# Reading an antibody interface with cystatin A

The target is cystatin A, an inhibitor of cysteine proteases: MIPGGLTDAKPATPEIQEMVNKFKTQLEEETNENYEEFEAVEYKTQVVAGINYYVKVRVGEDRYIHMKIFKPLPGQNQDLVLSGYQIDKSKNDELIGFQ

The starting binder is an antibody Fv, with heavy and light variable domains: VH: EVQLVESGGGLVQPGGSLRLSCAASGFLFSKAYMNWVRQAPGKGLEWVGEIRSKAYGYTTHYAESVKGRFTISRDDSKNSLYLQMNSLKTEDTAVYYCARISRFIAVHRNIPPPKGPWGQGTTVTVSS VL: DIVMTQTPLSLSVTPGQPASISCKSSQSLLYYEGSHYLNWVLQKPGQSPQRLIYEASNRDSGVPDRFSGSGSGTDFTLKISRVEAEDVGVYYCMQTKGNITFGQGTKLEIK

The two are predicted to dock like this:
Amino acid sequence: MIPGGLTDAKPATPEIQEMVNKFKTQLEEETNENYEEFEAVEYKTQVVAGINYYVKVRVGEDRYIHMKIFKPLPGQNQDLVLSGYQIDKSKNDELIGFQ
Amino acid sequence: EVQLVESGGGLVQPGGSLRLSCAASGFLFSKAYMNWVRQAPGKGLEWVGEIRSKAYGYTTHYAESVKGRFTISRDDSKNSLYLQMNSLKTEDTAVYYCARISRFIAVHRNIPPPKGPWGQGTTVTVSS
Amino acid sequence: DIVMTQTPLSLSVTPGQPASISCKSSQSLLYYEGSHYLNWVLQKPGQSPQRLIYEASNRDSGVPDRFSGSGSGTDFTLKISRVEAEDVGVYYCMQTKGNITFGQGTKLEIK
Repeated sequence: MIPGGLTDAKPATPEIQEMVNKFKTQLEEETNENYEEFEAVEYKTQVVAGINYYVKVRVGEDRYIHMKIFKPLPGQNQDLVLSGYQIDKSKNDELIGFQ
Repeated sequence: EVQLVESGGGLVQPGGSLRLSCAASGFLFSKAYMNWVRQAPGKGLEWVGEIRSKAYGYTTHYAESVKGRFTISRDDSKNSLYLQMNSLKTEDTAVYYCARISRFIAVHRNIPPPKGPWGQGTTVTVSS
Repeated sequence: DIVMTQTPLSLSVTPGQPASISCKSSQSLLYYEGSHYLNWVLQKPGQSPQRLIYEASNRDSGVPDRFSGSGSGTDFTLKISRVEAEDVGVYYCMQTKGNITFGQGTKLEIK
């Protein structure tokens, strides 16, 4: 674990895919697009008062979205929070912290 | 071009009914939450209600002042939004706007949320 | 419903002078980390409303940098650093946390 920083990238899991799927419709509304592909490919985490997930999501050929999702600590309100997103990313754009 | 165009306004007597239409173009209407907002002569803006997208079951919500009298519907195949107004009162006299209003919010993003559009409005006058 | 209260309801400003509009909500509009369900909307004479500021402090594209939004929780402010003739109209705060509600509006006129 890297204190205060982002972990190394890991391959997405079914749990990560489920997490990003919860926000797919909201992103489609915001970006005015139908995402026929919405595949989480990799992610990083950051320990805070919960966990921030930074997820790279493939939405087409060399078309990616980076998503930041906050998962609260257990025993609190368990609602995931979409903290932010960045569209128009490419395959080789590294997941980095959002400013 | 992104556009909303209202129609169907007119003069109606108290207790009457009227149906407004709103034609959308230039954006993915089926993905948008759609709203009606009205403005009485010389007054401020008042939200009338919303209808959510198909993904959210087309759920509707209404301002208390119109609940039970007004019904919002949509036809995604025609890119059209509707407002059925029944049991009209003189205080319903207003310019009625259809509007796309973003409910989605984030802290960090590299694009802004959708900015409208709002239509030009259609006038409803409820008078004896 | 969340009640939005604007002050003042009317402003008459000499060109080049600043203007400030306050908006208070009956409930917190905080979403997360300083992002709020608060928008500022301008209706110019004879026109449909248009959004100026989203999420309390972000200007929409094409909005001059003399406009700034600030505030948190329940208290929000729109400032115009130097009022110009094109700024005339009615300004509304609008919340999107619950059923959408507007403040009463602030009519800005040139003195």

The site includes a helical stretch of the target (Thr25, Gln26, Glu28, Glu29, Glu30 and Thr31) and the following loop, Asn32 to Asn34. Alongside lie a strand running from Val81 to Tyr85, the flanking Leu80 and Ile87, Phe70 on another strand, and the terminal Gln99. Numbering is sequential along each chain and follows no antibody convention.

All structures and outcomes here are a model's predictions, plausible but untested by experiment. Each design is made from, and compared with, the best so far, called the incumbent.

## 1. Heavy-chain Leu28His and His108Phe

Together, heavy-chain Leu28His and His108Phe are predicted to be neutral, and the start remains the incumbent. In CDR-H1, His28 keeps leucine's contacts with target Asn32 and Glu33. In CDR-H3, Phe108 loses target Gln99 but still touches Phe98 and pairs its backbone with Ser83 and Tyr85. Such pairing needs no particular side chain, which may explain the tolerance.

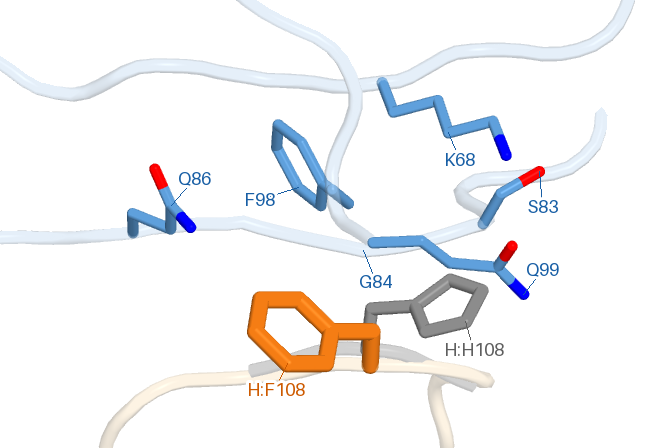
Heavy-chain His108Phe, with the old side chain gray, the new one orange, and target residues including Ser83, Phe98 and Gln99 blue. In every panel, a dashed line is a polar contact in that particular model; the text goes by what most predictions agree on, which may be fewer bonds.

## 2. Heavy-chain Arg109Lys and Ile111Asn

Heavy-chain Arg109Lys with Ile111Asn ranks far worse. In the incumbent's CDR-H3, Arg109 forms a salt bridge with target Glu30 and lies against Tyr85, while Ile111 nestles among target Thr31, Tyr85 and Ile87. The model cannot place the variant reliably. A shorter cation and a polar replacement for a hydrophobic residue could both hurt, but their effects cannot be separated.

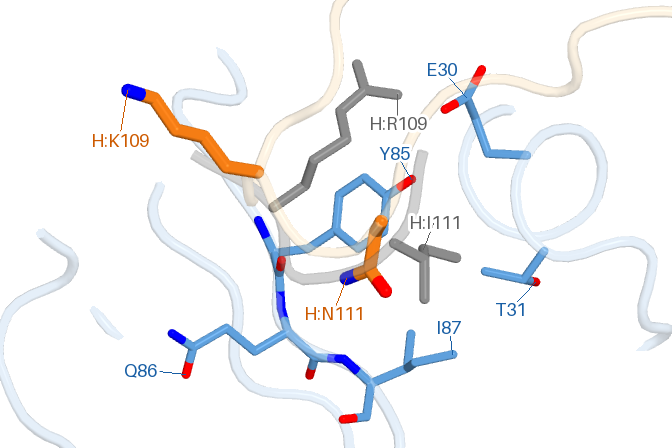
Heavy-chain Arg109Lys and Ile111Asn, laid onto the incumbent's pose near target Glu30, Thr31, Tyr85 and Ile87.

## 3. Heavy-chain Ile111Tyr

Heavy-chain Ile111Tyr ranks lower. Its placement on the target is uncertain, so no new contacts can be assigned. Isoleucine's position between target Thr31, Tyr85 and Ile87 may be poorly shaped for a long aromatic side chain.

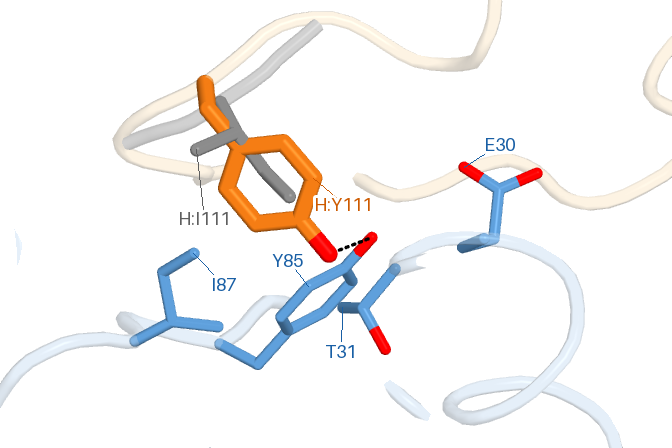
Heavy-chain Ile111Tyr with target Glu30, Thr31, Tyr85 and Ile87.

## 4. Heavy-chain Lys31His

Heavy-chain Lys31His ranks about level with the incumbent and is not kept. Lysine at this CDR-H1 position forms a salt bridge with target Glu28 and a hydrogen bond to Asn34. Histidine gives up the salt bridge, keeps the hydrogen bond, and rests against both Glu28 and Glu29. The added contact with the helix may offset the lost charge pair.

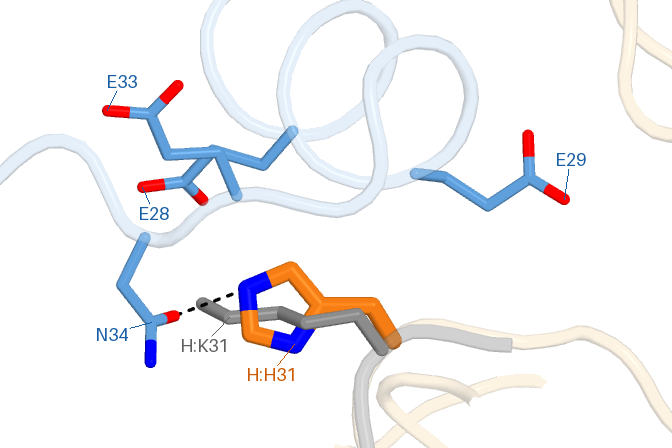
Heavy-chain Lys31His beside target Glu28, Glu29, Glu33 and Asn34.

## 5. Heavy-chain Ser30Asp

Heavy-chain Ser30Asp ranks better, and this design becomes the incumbent. Neither serine nor aspartate makes a lasting contact with the target, so the contacts do not explain the gain. An indirect effect on the shape or charge of CDR-H1 is possible.

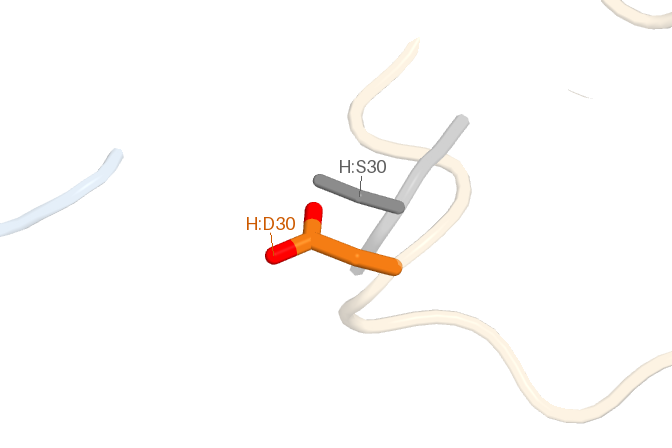
Heavy-chain Ser30Asp, with no target residue near enough to draw.

## 6. Heavy-chain Tyr56Glu

Heavy-chain Tyr56Glu is predicted to be beneficial and is carried forward with Asp30. In CDR-H2, glutamate touches target Thr25 as tyrosine does. Elsewhere, heavy-chain Phe104 now reaches that threonine too, while heavy-chain His108 leaves target Phe98. The aromatic ring seems dispensable here, and the acid may help the loops settle against the helix, although it forms no salt bridge with the target.

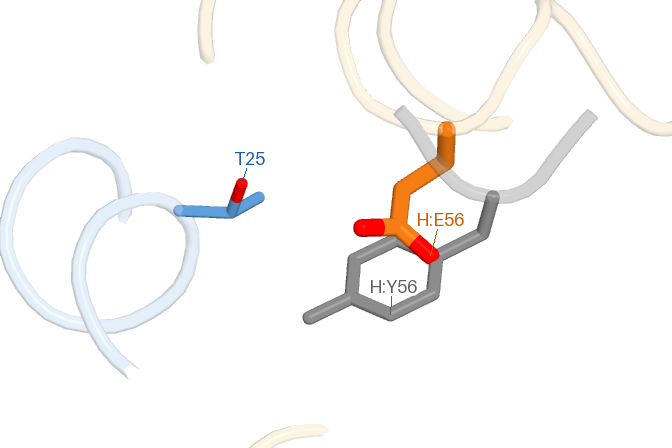
Heavy-chain Tyr56Glu next to target Thr25.

## 7. Heavy-chain Val107Thr

With heavy-chain Val107Thr, the design is less likely to bind, by the model. The backbone pairing with target Ser83 survives, but valine's packing against that serine disappears. Threonine has nearly the same shape, with a hydroxyl replacing a methyl, so a nonpolar surface seems preferred. Gains elsewhere, including a salt bridge from light-chain Glu33 to target Lys68, do not compensate.

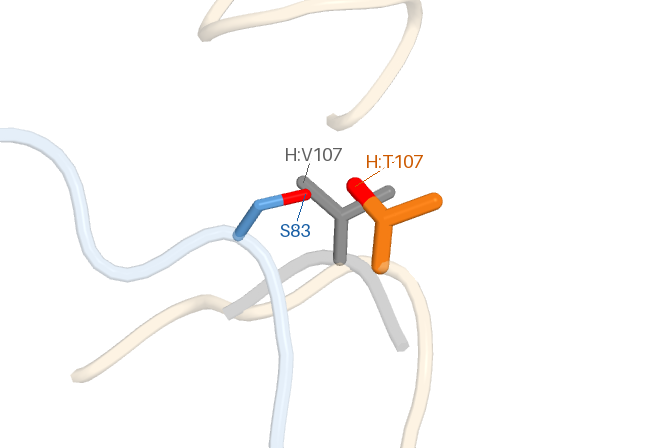
Heavy-chain Val107Thr next to target Ser83.

## 8. Heavy-chain Arg100Pro

Heavy-chain Arg100Pro ranks worse. In the incumbent, this arginine at the base of CDR-H3 holds target Glu29 through a salt bridge and a hydrogen bond to its backbone. Proline can supply neither, and its ring may also distort the loop. Consistent with a wider shift, heavy-chain Phe104 loses target Glu30, and heavy-chain Glu56 loses target Thr25.

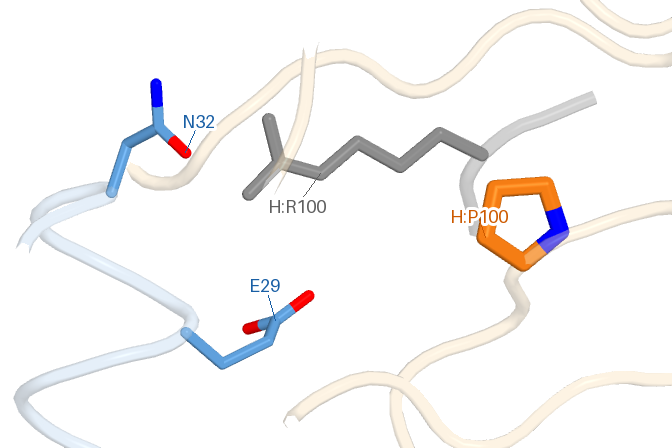
Heavy-chain Arg100Pro with target Glu29 and Asn32.

## 9. Heavy-chain Phe104Trp and light-chain Tyr32Phe

Combining heavy-chain Phe104Trp with light-chain Tyr32Phe is predicted to be strongly deleterious. The tryptophan still covers target Gln26, Glu29 and Glu30 but misses Thr25. The light-chain ring stays against target Phe70 and Val81, while heavy-chain Val107 loses its packing with target Ser83. These shifts are modest for so large a drop; the bigger ring, the missing hydroxyl or both may be responsible.

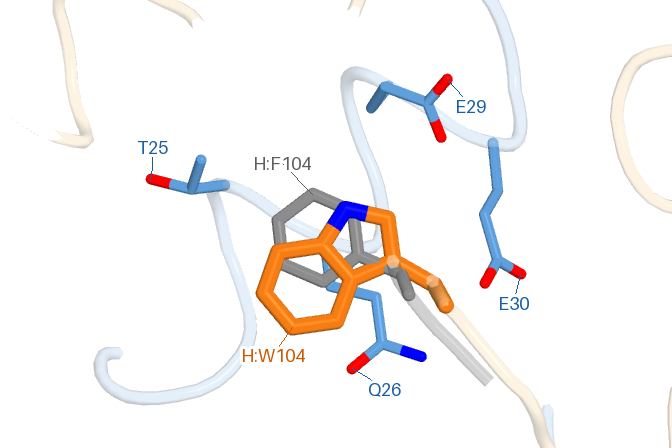
Heavy-chain Phe104Trp with target Thr25, Gln26, Glu29 and Glu30.

## 10. Heavy-chain Ile111Tyr in a new background

Heavy-chain Ile111Tyr, now alongside Asp30 and Glu56, ranks far lower. This time the model does place the tyrosine: it keeps target Thr31 and Ile87 but exchanges Tyr85 for Glu30. Together with design 3, this suggests that a compact, branched hydrocarbon fits between helix and strand better than a phenol ring.

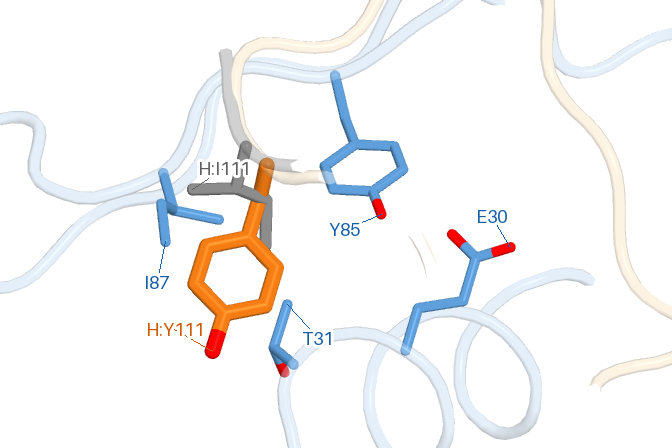
Heavy-chain Ile111Tyr among target Glu30, Thr31, Tyr85 and Ile87.

## 11. Heavy-chain Glu56Gln

Heavy-chain Glu56Gln makes binding much less likely, by the model. Both this residue and heavy-chain Phe104 lose touch with target Thr25. Glutamine is close to glutamate in size but uncharged. Since glutamate also outranks neutral tyrosine, negative charge is probably what matters, though the contacts reveal no charged partner.

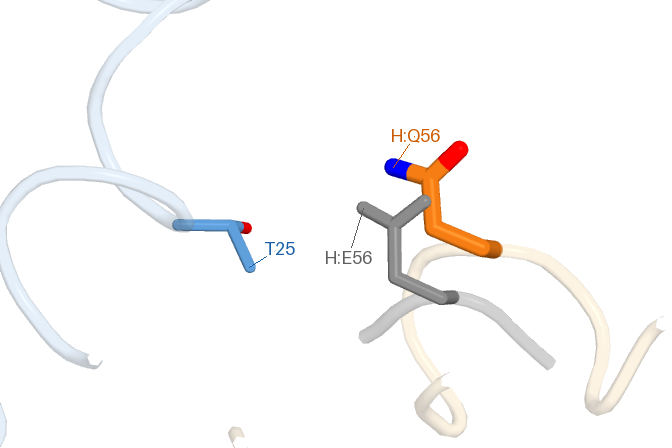
Heavy-chain Glu56Gln with target Thr25.

## 12. Heavy-chain Arg100His and Phe104Arg

The design with heavy-chain Arg100His and Phe104Arg ranks far worse. His100 hydrogen-bonds to target Glu29, and the salt bridge to that glutamate passes to Arg104. Of phenylalanine's broad packing across the target helix, only Gln26 remains. A relocated charge pair apparently cannot replace the original arrangement, but neither edit can be blamed alone.

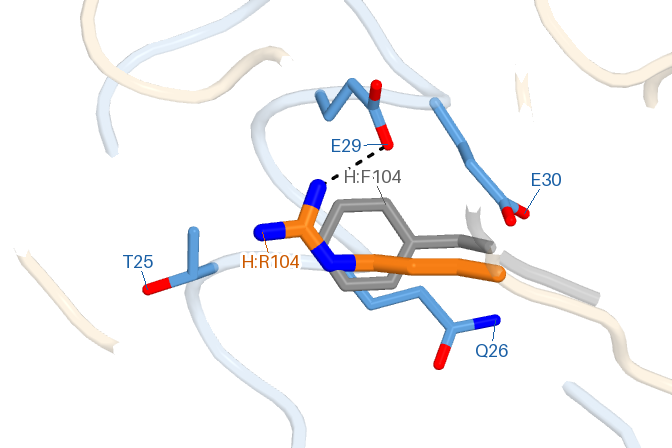
Heavy-chain Phe104Arg with target Thr25, Gln26, Glu29 and Glu30.

## 13. Heavy-chain His108Gln

Heavy-chain His108Gln is predicted to be deleterious. Backbone pairing with target Ser83 and Tyr85 persists, while the side chain moves from target Gln99 to Phe98, touching it and hydrogen-bonding to its backbone. An extra hydrogen bond therefore need not improve a design. Phenylalanine's acceptance in design 1 hints that a ring suits this position, although another edit accompanies it there.

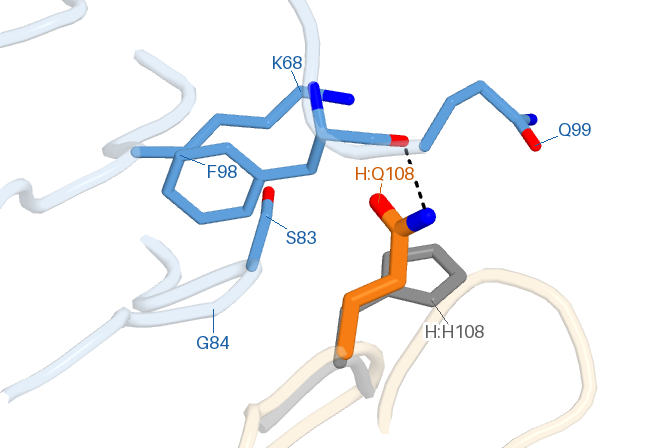
Heavy-chain His108Gln near target Lys68, Ser83, Phe98 and Gln99.

## 14. Light-chain Tyr37Ala

Light-chain Tyr37Ala ranks far lower. Neither residue at this CDR-L1 position consistently touches the target, yet contacts shift across all the heavy-chain CDRs. Heavy-chain Lys31 and Glu56 lose packing with target Asn34 and Thr25, respectively, and heavy-chain Ser102 loses a hydrogen bond to target Glu29. The tyrosine may support the binding loops from within the antibody.

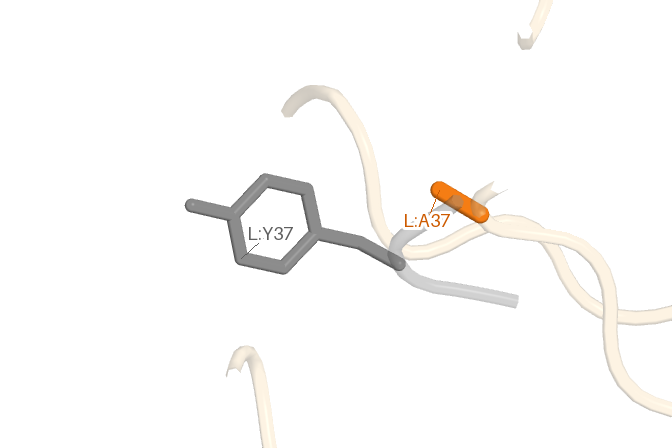
Light-chain Tyr37Ala, with no target residue close enough to appear.

## 15. Light-chain Tyr32Val

Light-chain Tyr32Val ranks worse. Tyrosine spans the hydrophobic patch of target Phe70 and Val81, whereas valine reaches only Val81. Heavy-chain Val107 also loses its packing with target Ser83. Being nonpolar seems insufficient here without the reach of a ring.

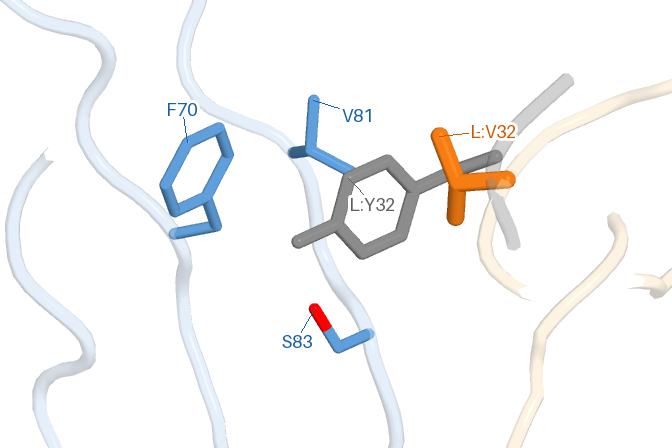
Light-chain Tyr32Val beside target Phe70, Val81 and Ser83.

## 16. Heavy-chain Leu28Gln

Heavy-chain Leu28Gln is predicted to be strongly deleterious. Glutamine keeps the backbone hydrogen bond and packing with target Asn32 but loses Glu33. Leucine covers both, as does the histidine in design 1. Fit against this loop may therefore matter more than polarity alone.

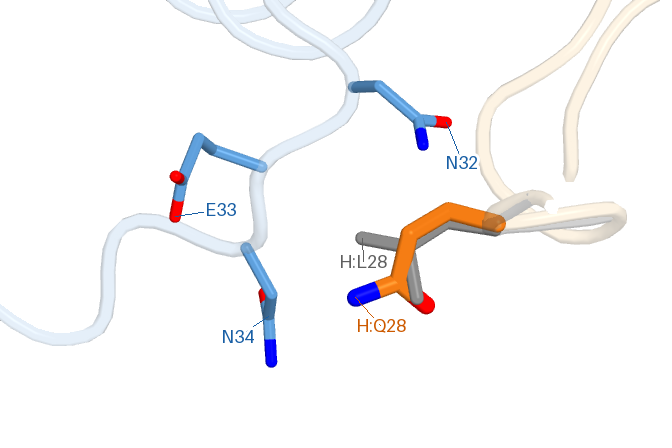
Heavy-chain Leu28Gln with target Asn32, Glu33 and Asn34.

## 17. Heavy-chain Tyr33Asp and Asn110Thr

Heavy-chain Tyr33Asp with Asn110Thr ranks higher, and both edits enter the incumbent. Position 33 only grazes target Glu29, before and after. Asn110 pairs its backbone with target Tyr85 and contacts Gln86 and Ile87; Thr110 has just a hydrogen bond to the backbone of that tyrosine.

The neighbors in CDR-H3 gain, however. Heavy-chain Ala106 meets target Leu82, heavy-chain Val107 pairs with that leucine's backbone, and heavy-chain Ile111 reaches target Glu30. This reseating may outweigh losses at heavy-chain Leu28, Lys31 and Glu56, but neither edit can be credited separately.

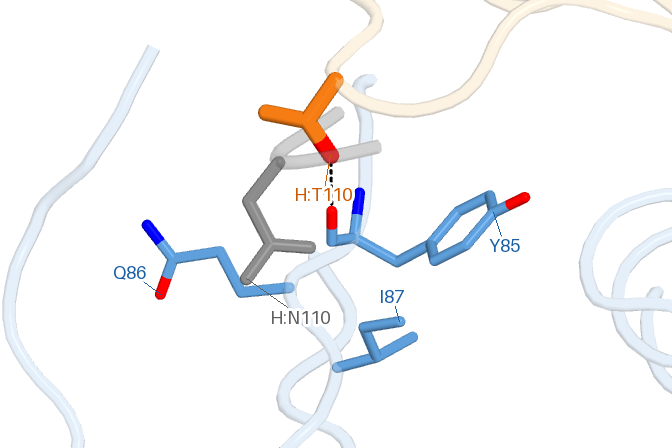
Heavy-chain Asn110Thr alongside target Tyr85, Gln86 and Ile87.

## 18. Heavy-chain Lys31Asn and Asp33Thr

With heavy-chain Lys31Asn and Asp33Thr, the design is far less likely to bind, by the model. Asn31 retains target Glu29 and the hydrogen bond to Asn34, but loses Thr25 and all contact with Glu28, including the salt bridge. Thr33, like aspartate, only brushes target Glu29. Design 4 tolerates losing the salt bridge, so reduced packing or removal of the binder's aspartate may matter more.

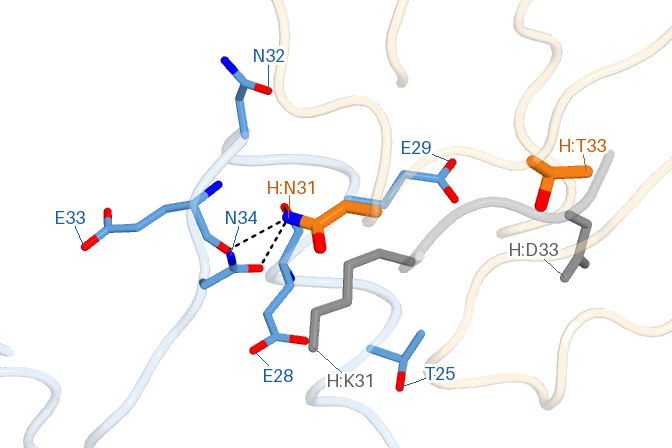
Heavy-chain Lys31Asn and Asp33Thr near target Thr25, Glu28, Glu29 and Asn34.

## What cystatin A wants from a binder

Design 17 is the best overall, carrying heavy-chain Ser30Asp, Tyr33Asp, Tyr56Glu and Asn110Thr. It ranks far better than the start, and the model is confident of its interface.

Its sequence is: VH: EVQLVESGGGLVQPGGSLRLSCAASGFLFDKADMNWVRQAPGKGLEWVGEIRSKAEGYTTHYAESVKGRFTISRDDSKNSLYLQMNSLKTEDTAVYYCARISRFIAVHRTIPPPKGPWGQGTTVTVSS VL: DIVMTQTPLSLSVTPGQPASISCKSSQSLLYYEGSHYLNWVLQKPGQSPQRLIYEASNRDSGVPDRFSGSGSGTDFTLKISRVEAEDVGVYYCMQTKGNITFGQGTKLEIK

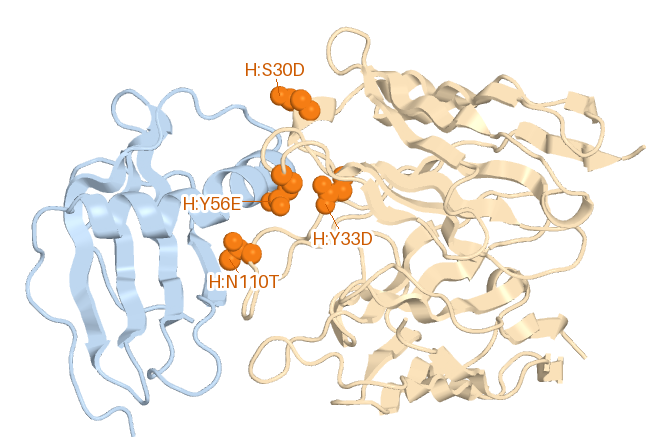
The final complex, with the target pale blue, the binder pale orange, and side chains that differ from the start as orange spheres.

The predictions favor a CDR-H3 that hydrogen-bonds along the target strand at Leu82, Ser83 and Tyr85 while also covering the helix. They prefer compact hydrophobic side chains at heavy-chain Val107 and Ile111, and perhaps a ring at position 108. Heavy-chain Phe104 lies across the helix and heavy-chain Arg109 pairs with target Glu30; both look worth keeping, though the evidence comes from paired edits.

Around this core, the model favors heavy-chain Leu28 against target Asn32 and Glu33, lysine or histidine at heavy-chain position 31 reaching target Glu28 and Asn34, and light-chain Tyr32 over target Phe70 and Val81. It also prefers heavy-chain Asp30, Glu56 and Arg100 and light-chain Tyr37 to the alternatives tried, although none holds a steady target contact in the final complex.

The predictions argue against tyrosine at heavy-chain position 111, threonine at 107, proline at 100, and glutamine at 28, 56 or 108. They also discourage shrinking light-chain Tyr32 or Tyr37, even though only the former touches the target.